# Reading a minibinder interface with an FHA domain-containing protein

## The starting design

The starting design is an 85-residue helical minibinder that sits against strands and loops of its target, an FHA domain-containing protein from Bacillales.

Target sequence, possibly a single domain of the protein: MIRKGKYAIHNGSEYSFSPLEHKSIRLISNKHADLSQGFKHLDENIYIKNVSVEEVDLFKINSKAIYKGEVFPASEERRTGKVLLDTTNTELAKKMGFQRTDKYMYSKSVEWDEVEIIEERKPYTLD

Starting binder sequence: SDEALYERIMEILKPKAAELLLNPAEIVQAWVMSYAFLQYLRREGLEGASPERKRRIFHEIMKKHTDFSSGEIDRLFDQLMSKLN

Computed backbone of the complex, before any changes:
């Protein structure tokens, strides 16, 4: 599982979220036990709770992968579940068999046993 | 009403979310940001704007607040606008 995106810490627990109006956010959980923590059931395994931005610490995760000695931004490819590597370095992309996916972007889908995943975490401010 | 619209957006997006293999957090993010987009159009008097201008605004909102790809954003936009009338 590759984590990527924006998260909130609320009462010691980590959640995905979506911003709302009036300096609030909607926390998102897949844990039924969070009903006892003021979450409401929305659908299937989705639980939500609206809180003020002042009640949370926000952070962002960017995941990277070490692949054959080089470091690339990494994400999980939806249809295959494989690791998707990205680069804007044209020479490196050609050397390592990446495919062009945009004007300035090259990508390669690789197996999980070919990489080491590194999470980079930093504070995030909602604006 | 605004509550009716908010709930309607989720019903519109659920089939597309399934098609796109969105996880639970992504489903809620698409829902909330689509609502924010429609409220922005209403507040700014842009409900009559061209489809191209609305698409750009939707992309800006989604890129700012989610990690969806441009292709996913286009698919969500198309679904939202085709069903909302």
């Amino acid at each position: 599982m590759i984590r990527k995106g924006k998260y909130a810490i609320h009462n010691g627990s980590e959640y995905s979220f979506s911003p709302l109006e009036h300096k609030s956010i909607r926390l998102i959980s897949n844990k039924h036990a969070d009903l006892s923590q003021g979450f409401k059931h929305l659908d299937e395994n989705i639980y939500i709770k609206n809180v003020s931005v002042e009640e949370v610490d926000l952070f962002k995760i960017n995941s990277k992968a070490i692949y054959k000695g080089e470091v690339f931004p990494a994400s999980e490819e939806r249809r295959t579940g494989k690791v998707l590597l990205d680069t804007t370095n044209t020479e490196l992309a050609k050397k390592m068999g990446f495919q062009r996916t945009d004007k300035y972007m090259y990508s390669k889908s690789v197996e999980w046993d070919e990489v080491e995943i590194i999470e980079e975490r930093k504070p995030y401010t909602l604006d | 009403s605004d509550e009716a619209l908010y709930e309607r957006i989720m019903e519109i997006l659920k089939p597309k979310a399934a098609e796109l293999l969105l996880n639970p957090a992504e489903i809620v993010q698409a829902w909330v940001m689509s609502y924010a987009f429609l409220q922005y159009l209403r507040r700014e008097g842009l409900e009559g704007a061209s489809p191209e201008r609305k698409r750009r605004i939707f992309h800006e909102i989604m890129k700012k607040h989610t990690d969806f790809s441009s292709g996913e954003i286009d698919r969500l936009f198309d679904q939202l606008m085709s069903k909302l009338n």

All structures and outcomes here come from computed predictions, not from measurement.

Helix 2 of the binder supplies much of the interface. Its P24, A25, I27, V28 and W31 cover a hydrophobic patch formed by target I28, L42, I46 and I48. Binder Q29 hydrogen-bonds to the backbone of target F17, while binder V32 and M33 rest against target S18 and P19. From helix 3, H65 also meets target P19, and the backbone of K64 hydrogen-bonds to target K6.

Polar contacts surround this area. Target R78, in a loop, forms salt bridges with binder E26 and E72 and a hydrogen bond with the backbone of binder L21. Binder Y6 hydrogen-bonds to target R26, binder K14 pairs with target D43, and binder R43 pairs with target E21.

Each step is made on the parent sequence, meaning the best design so far, and compared with it. Swaps always refer to binder residues.

## Step 1: Q39->R + E72->K

The complex formed by the target and the binder bearing Q39->R + E72->K is likely far looser than with the parent sequence. Binder Q39, in helix 2, has no lasting target contact, whereas E72, in helix 4, pairs with target R78. The variant cannot be placed reliably, so its contacts are unknown. Putting a positive charge beside an arginine is a plausible cause, but this step cannot separate the two swaps. Neither is kept.

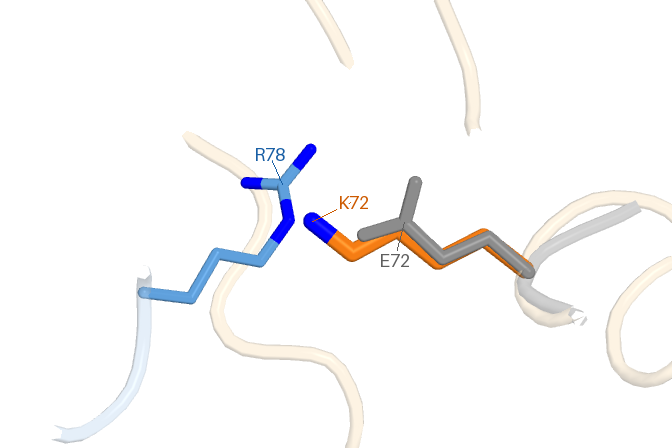
E72->K near target R78, with the variant laid onto the parent's pose and the old side chain in gray, the new one in orange and the target residue in blue. Only one of the repeated predictions is pictured each time, with dashes for its possible hydrogen bonds; a bond that most other predictions lack is treated as absent in the text.

## Step 2: Q29->K

Carrying Q29->K, the modelled complex appears much less stable than that of the parent sequence. The glutamine amide in helix 2 hydrogen-bonds to the backbone of target F17, a strand residue. Lysine is longer, charged and unable to accept a hydrogen bond, so it probably fits this site poorly. With no dependable pose for the variant, that remains an inference. Q29 stays.

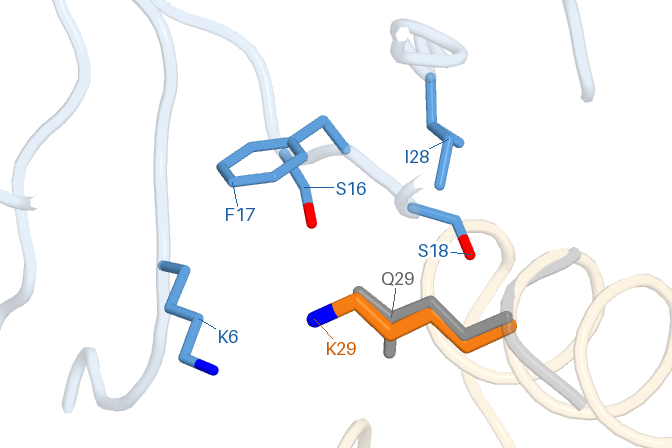
Q29->K with target K6, S16, F17, S18 and I28.

## Step 3: S70->N

The S70->N variant's engagement with the target likely remains steady. Neither serine nor asparagine makes a persistent target contact from this helix 4 position, which may explain why exchanging the small polar side chains matters little. The parent sequence is unchanged.

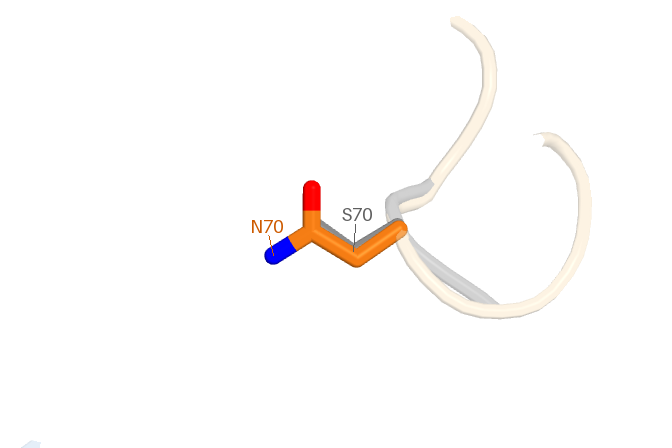
S70->N, with no target residue near enough to draw.

## Step 4: V32->S

Once V32->S is introduced, the design is predicted to become a tighter binder. Valine in helix 2 lies against target S18, while serine only grazes target S18 and R26. Packing shifts elsewhere: binder M10 now meets target L42 and D43, and binder V28 trades contact with target R26 for I46.

A polar side chain plausibly suits a neighborhood of serine and arginine better than a hydrophobic one, and may let the helices settle differently. The swap is carried forward.

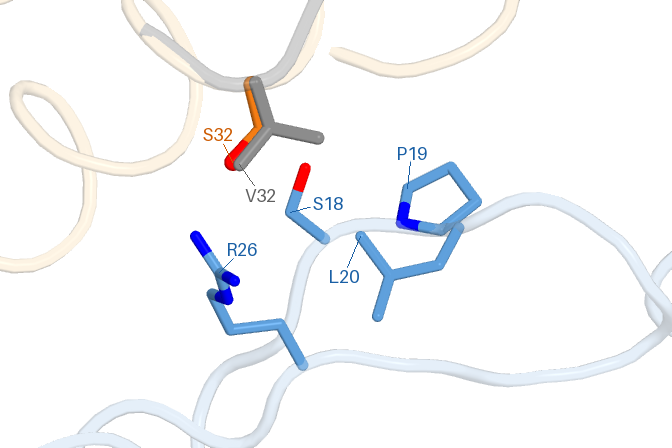
V32->S with target S18, P19, L20 and R26.

## Step 5: A25->S

On this prediction, A25->S would make binding weaker. Both side chains sit against target I28 from helix 2, so no lost contact explains the result. The likely cost is chemical: a hydroxyl beside isoleucine gives up some access to water, and the hydrocarbon offers no hydrogen bond in return. A25 is retained.

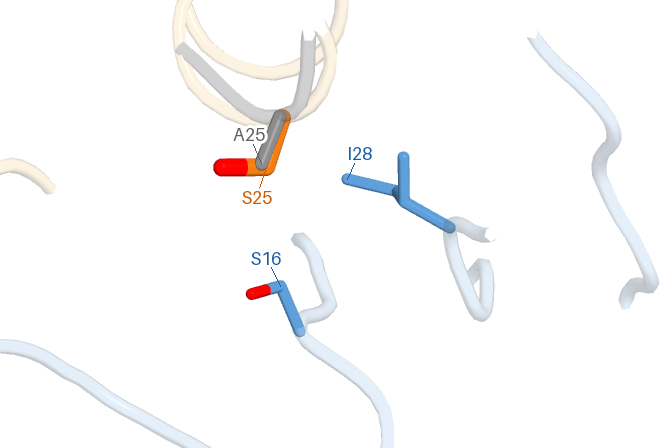
A25->S beside target S16 and I28.

## Step 6: H65->V

With H65->V, the complex is likely looser than with the parent sequence. Valine in helix 3 keeps histidine's contact with target P19 and adds a backbone hydrogen bond to target K6. Binder S32 also gains a hydrogen bond to target S18, and the backbone of binder K64 gains one to target Y124.

These gains do not account for the decline. Perhaps a short, branched side chain covers this surface less well than a flat ring. The swap is dropped.

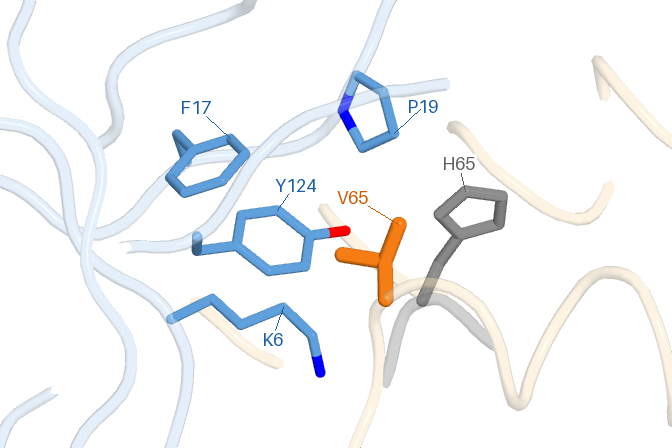
H65->V with target K6, F17, P19 and Y124.

## Step 7: E26->Q

Carrying E26->Q, the predicted complex appears less stable than that of the parent sequence. Glutamate in helix 2 forms a salt bridge with target R78, which glutamine only brushes. The backbone of binder L21 also loses its hydrogen bond to that arginine. Since glutamine has nearly the same shape as glutamate, the negative charge is probably what matters. E26 stays.

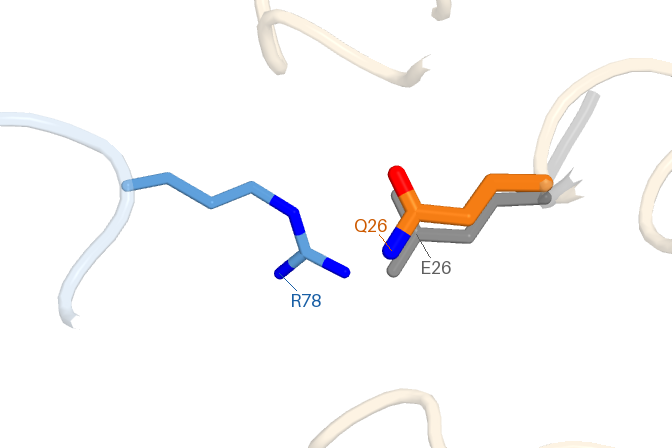
E26->Q beside target R78.

## Step 8: S70->N

On the parent sequence that now contains S32, the S70->N variant's engagement likely holds steady. Serine has no lasting target contact, and asparagine just reaches target D102. So marginal a touch apparently adds little, in keeping with step 3. The swap is not adopted.

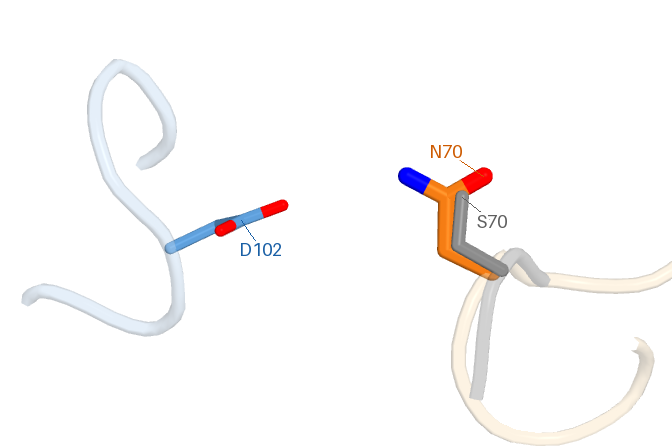
S70->N near target D102.

## Step 9: L20->A

Once L20->A is introduced, the design is expected to bind more weakly. Leucine and alanine both only skim target R78 from helix 1, so the contacts leave the result unexplained. One possibility is that leucine supports the binder's own structure next to L21, which does engage that arginine. L20 is kept.

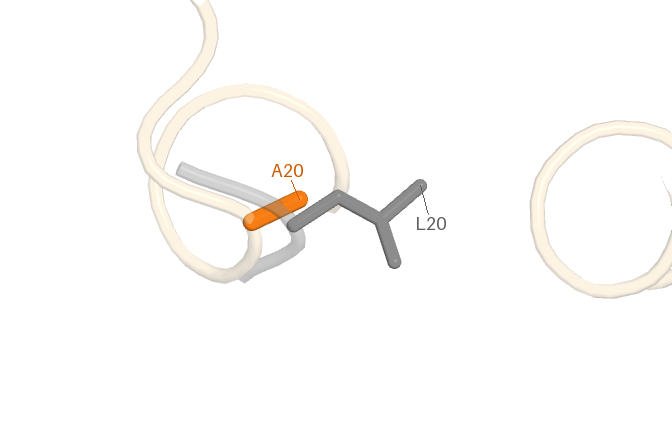
L20->A, with no target residue close enough to show.

## Step 10: E26->Y

On this prediction, E26->Y would make binding far weaker. The parent's glutamate pairs with target R78, while the tyrosine variant has no trustworthy placement on the target. Like glutamine, tyrosine removes the charge, and its bulky ring may also be hard to accommodate, which would explain the larger penalty. E26 again stays.

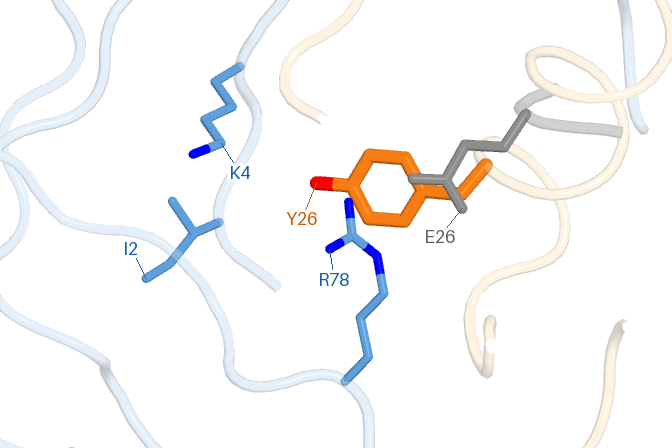
E26->Y with target I2, K4 and R78.

## Step 11: F68->G

The complex formed with the binder bearing F68->G is likely looser than with the parent sequence. Phenylalanine, in a binder loop, lightly touches target R78. Glycine makes no steady contact, although binder S32 gains a hydrogen bond to target R26.

So little direct contact is lost that the cause may lie within the binder, since glycine removes side-chain packing and makes a loop more flexible. F68 remains.

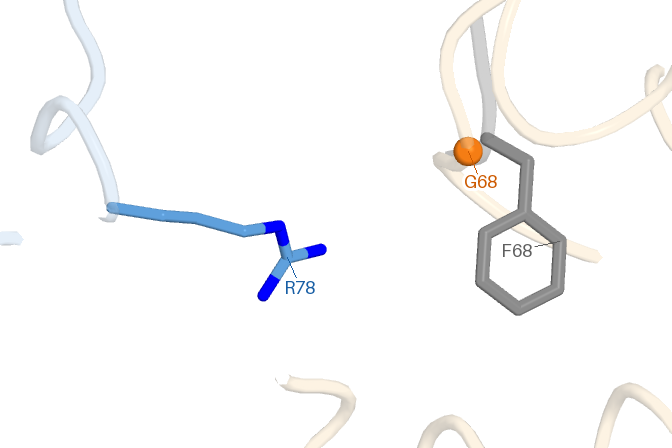
F68->G near target R78.

## Step 12: R43->D + H65->F

Carrying R43->D + H65->F, the modelled complex appears more stable than that of the parent sequence. At binder position 43, in helix 2, aspartate gives up arginine's salt bridge to target E21 and finds no regular partner. At position 65, phenylalanine extends histidine's contact with target P19 across K6, F17 and S18, and its backbone hydrogen-bonds to target K6.

Elsewhere, binder S32 gains a hydrogen bond to target S18, binder K64 loses its backbone bond to target K6, and binder M10 loses contact with target D43. Broad aromatic packing is an attractive explanation, especially as valine made the same backbone bond from position 65 and fared worse. However, neither swap is tested alone, so the credit belongs to the pair. Both are carried forward.

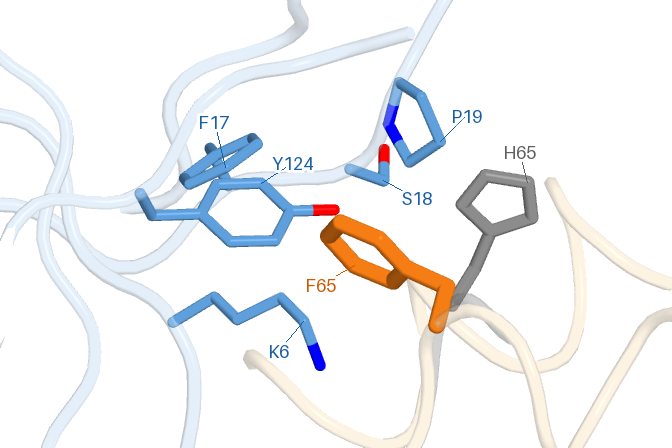
H65->F with target K6, F17, S18, P19 and Y124.

## Step 13: S32->D

The S32->D variant's engagement with the target likely intensifies. Aspartate keeps serine's hydrogen bond to target S18, fits against target S18 and R26, and adds a salt bridge with that arginine. Binder M10 regains contact with target D43, while binder A25 and I27 lose theirs with target I28 and I46, respectively.

The progression from valine through serine to aspartate suggests that this site rewards polarity, and a complementary charge still more. D32 joins the parent sequence.

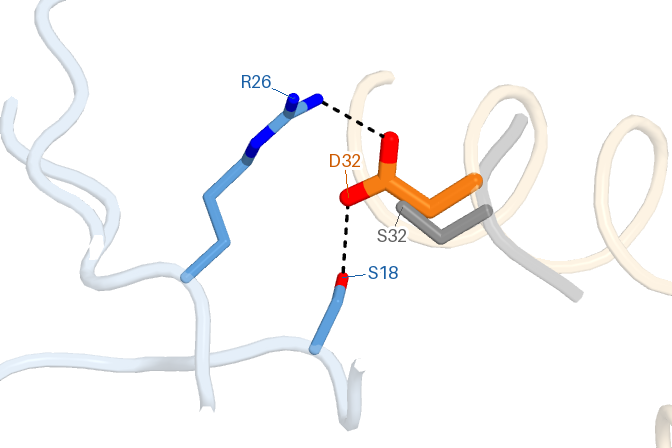
S32->D beside target S18 and R26.

## Step 14: V28->I

With V28->I in place, the design is predicted to become a weaker binder. Valine in helix 2 nestles against target I28 and I46. Isoleucine keeps those contacts and reaches target L42, but binder W31 loses contact with target I46. The extra carbon may crowd an already well-filled patch, so touching more residues need not mean a better fit. V28 stays.

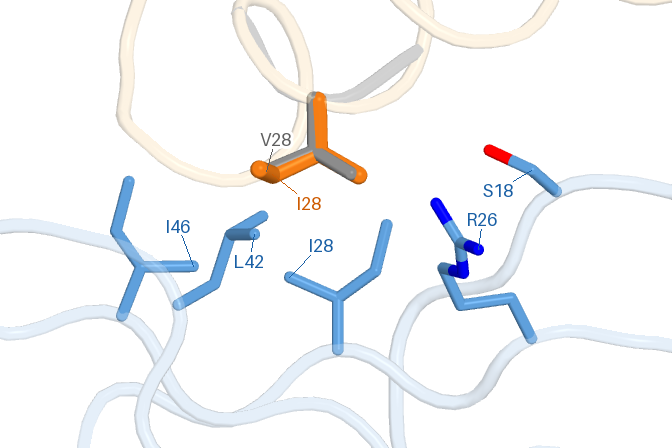
Binder V28->I with target S18, R26, I28, L42 and I46.

## Step 15: E72->K

On this prediction, E72->K alone would weaken binding. The salt bridge with target R78 gives way to a positive charge close to that arginine. Binder L21 also stops packing against target R78, and binder D67 loses contact with target K4.

Repulsion is the likely cause, consistent with step 1. The penalty there is larger, but that variant also carries Q39->R and has a different parent. E72 is retained.

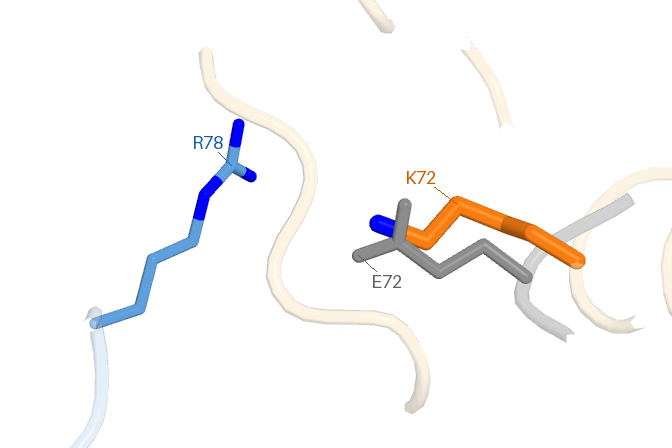
E72->K beside target R78.

## Step 16: E19->D

The complex with the binder bearing E19->D is likely about as tight as with the parent sequence. Glutamate in helix 1 only grazes target R79, and the shorter aspartate has no persistent contact. The charge is preserved, and the lost touch seems dispensable. The parent sequence stands.

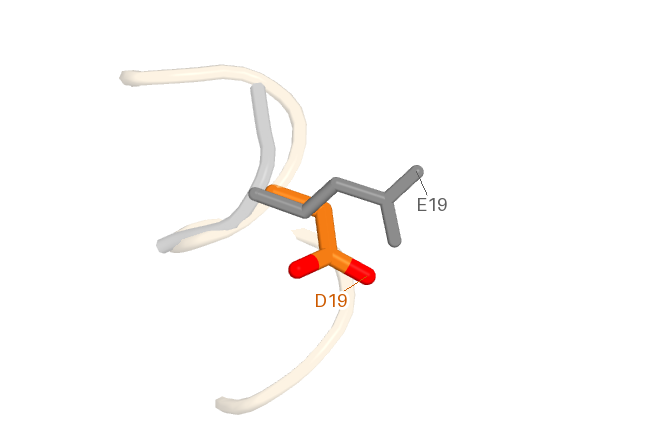
E19->D, with no target residue within drawing range.

## Step 17: L22->Q

Carrying L22->Q, the computed complex appears less stable than that of the parent sequence. In this binder loop, glutamine lies against target R78, which leucine only brushes, and binder V28 gains contact with target L42. However, neighboring binder L21 loses its backbone hydrogen bond to target R78 and its packing against R78 and R79. Leucine at position 22 probably helps hold the loop in a shape that presents L21 to the target. The swap is dropped.

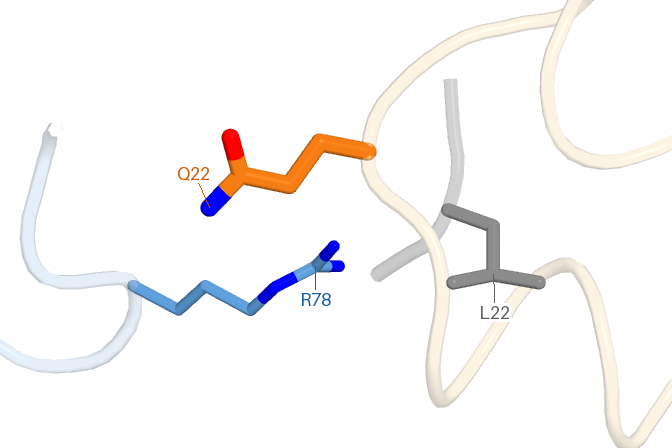
L22->Q beside target R78.

## Step 18: W31->L

The W31->L variant's engagement with the target likely stays about level. Tryptophan in helix 2 covers target L42, D43 and I46, whereas leucine makes no lasting contact. Binder A25 regains its contact with target I28, which may compensate, or the tryptophan may contribute less than its size suggests. The parent sequence keeps W31.

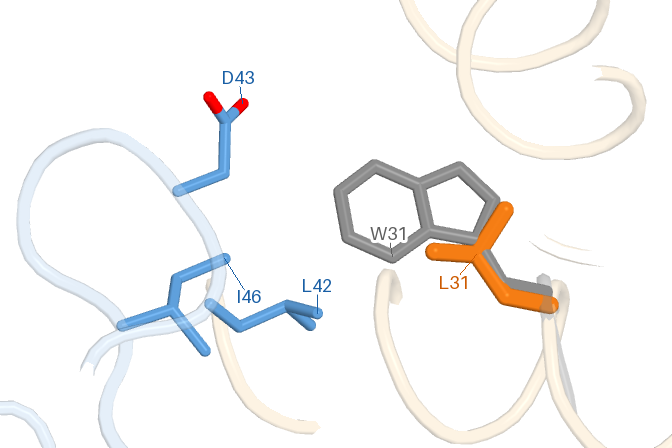
W31->L with target L42, D43 and I46.

## The final design

The best design overall comes from step 13 and is predicted to bind far more strongly than the start. It carries V32->D, reached by way of serine, along with R43->D + H65->F.

Final binder sequence: SDEALYERIMEILKPKAAELLLNPAEIVQAWDMSYAFLQYLRDEGLEGASPERKRRIFHEIMKKFTDFSSGEIDRLFDQLMSKLN

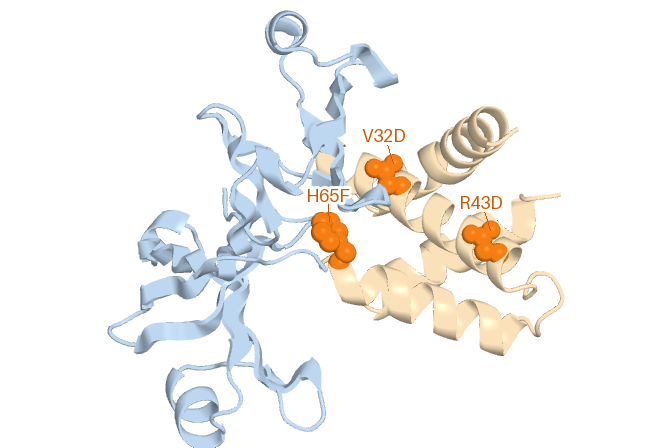
The whole final complex, with the target in pale blue, the binder in pale orange and the side chains that differ from the start as orange spheres.

## What this target wants from a binder

The predictions favor acidic side chains facing the target's arginines: glutamates at binder positions 26 and 72 for target R78, and aspartate at 32 for target R26 and S18. They also favor keeping binder L20, L22 and F68, which may support the structure around target R78, where binder L21 makes direct contact.

Along the target's strands, they favor small hydrophobic residues at binder positions 25 and 28, and glutamine at 29 for the backbone of target F17. Phenylalanine at 65 spreads over target K6 and F17 through P19, though its predicted benefit is seen only together with R43->D. Binder Y6, M10, K14, P24, M33 and D67 complete the modelled interface but are untested, while positions 19, 31 and 70 tolerate the swaps tried.

The changes to avoid, on these predictions, are removing or reversing negative charge near target R78, placing lysine at binder position 29, adding a hydroxyl at 25 or bulk at 28, and using valine at 32 or 65.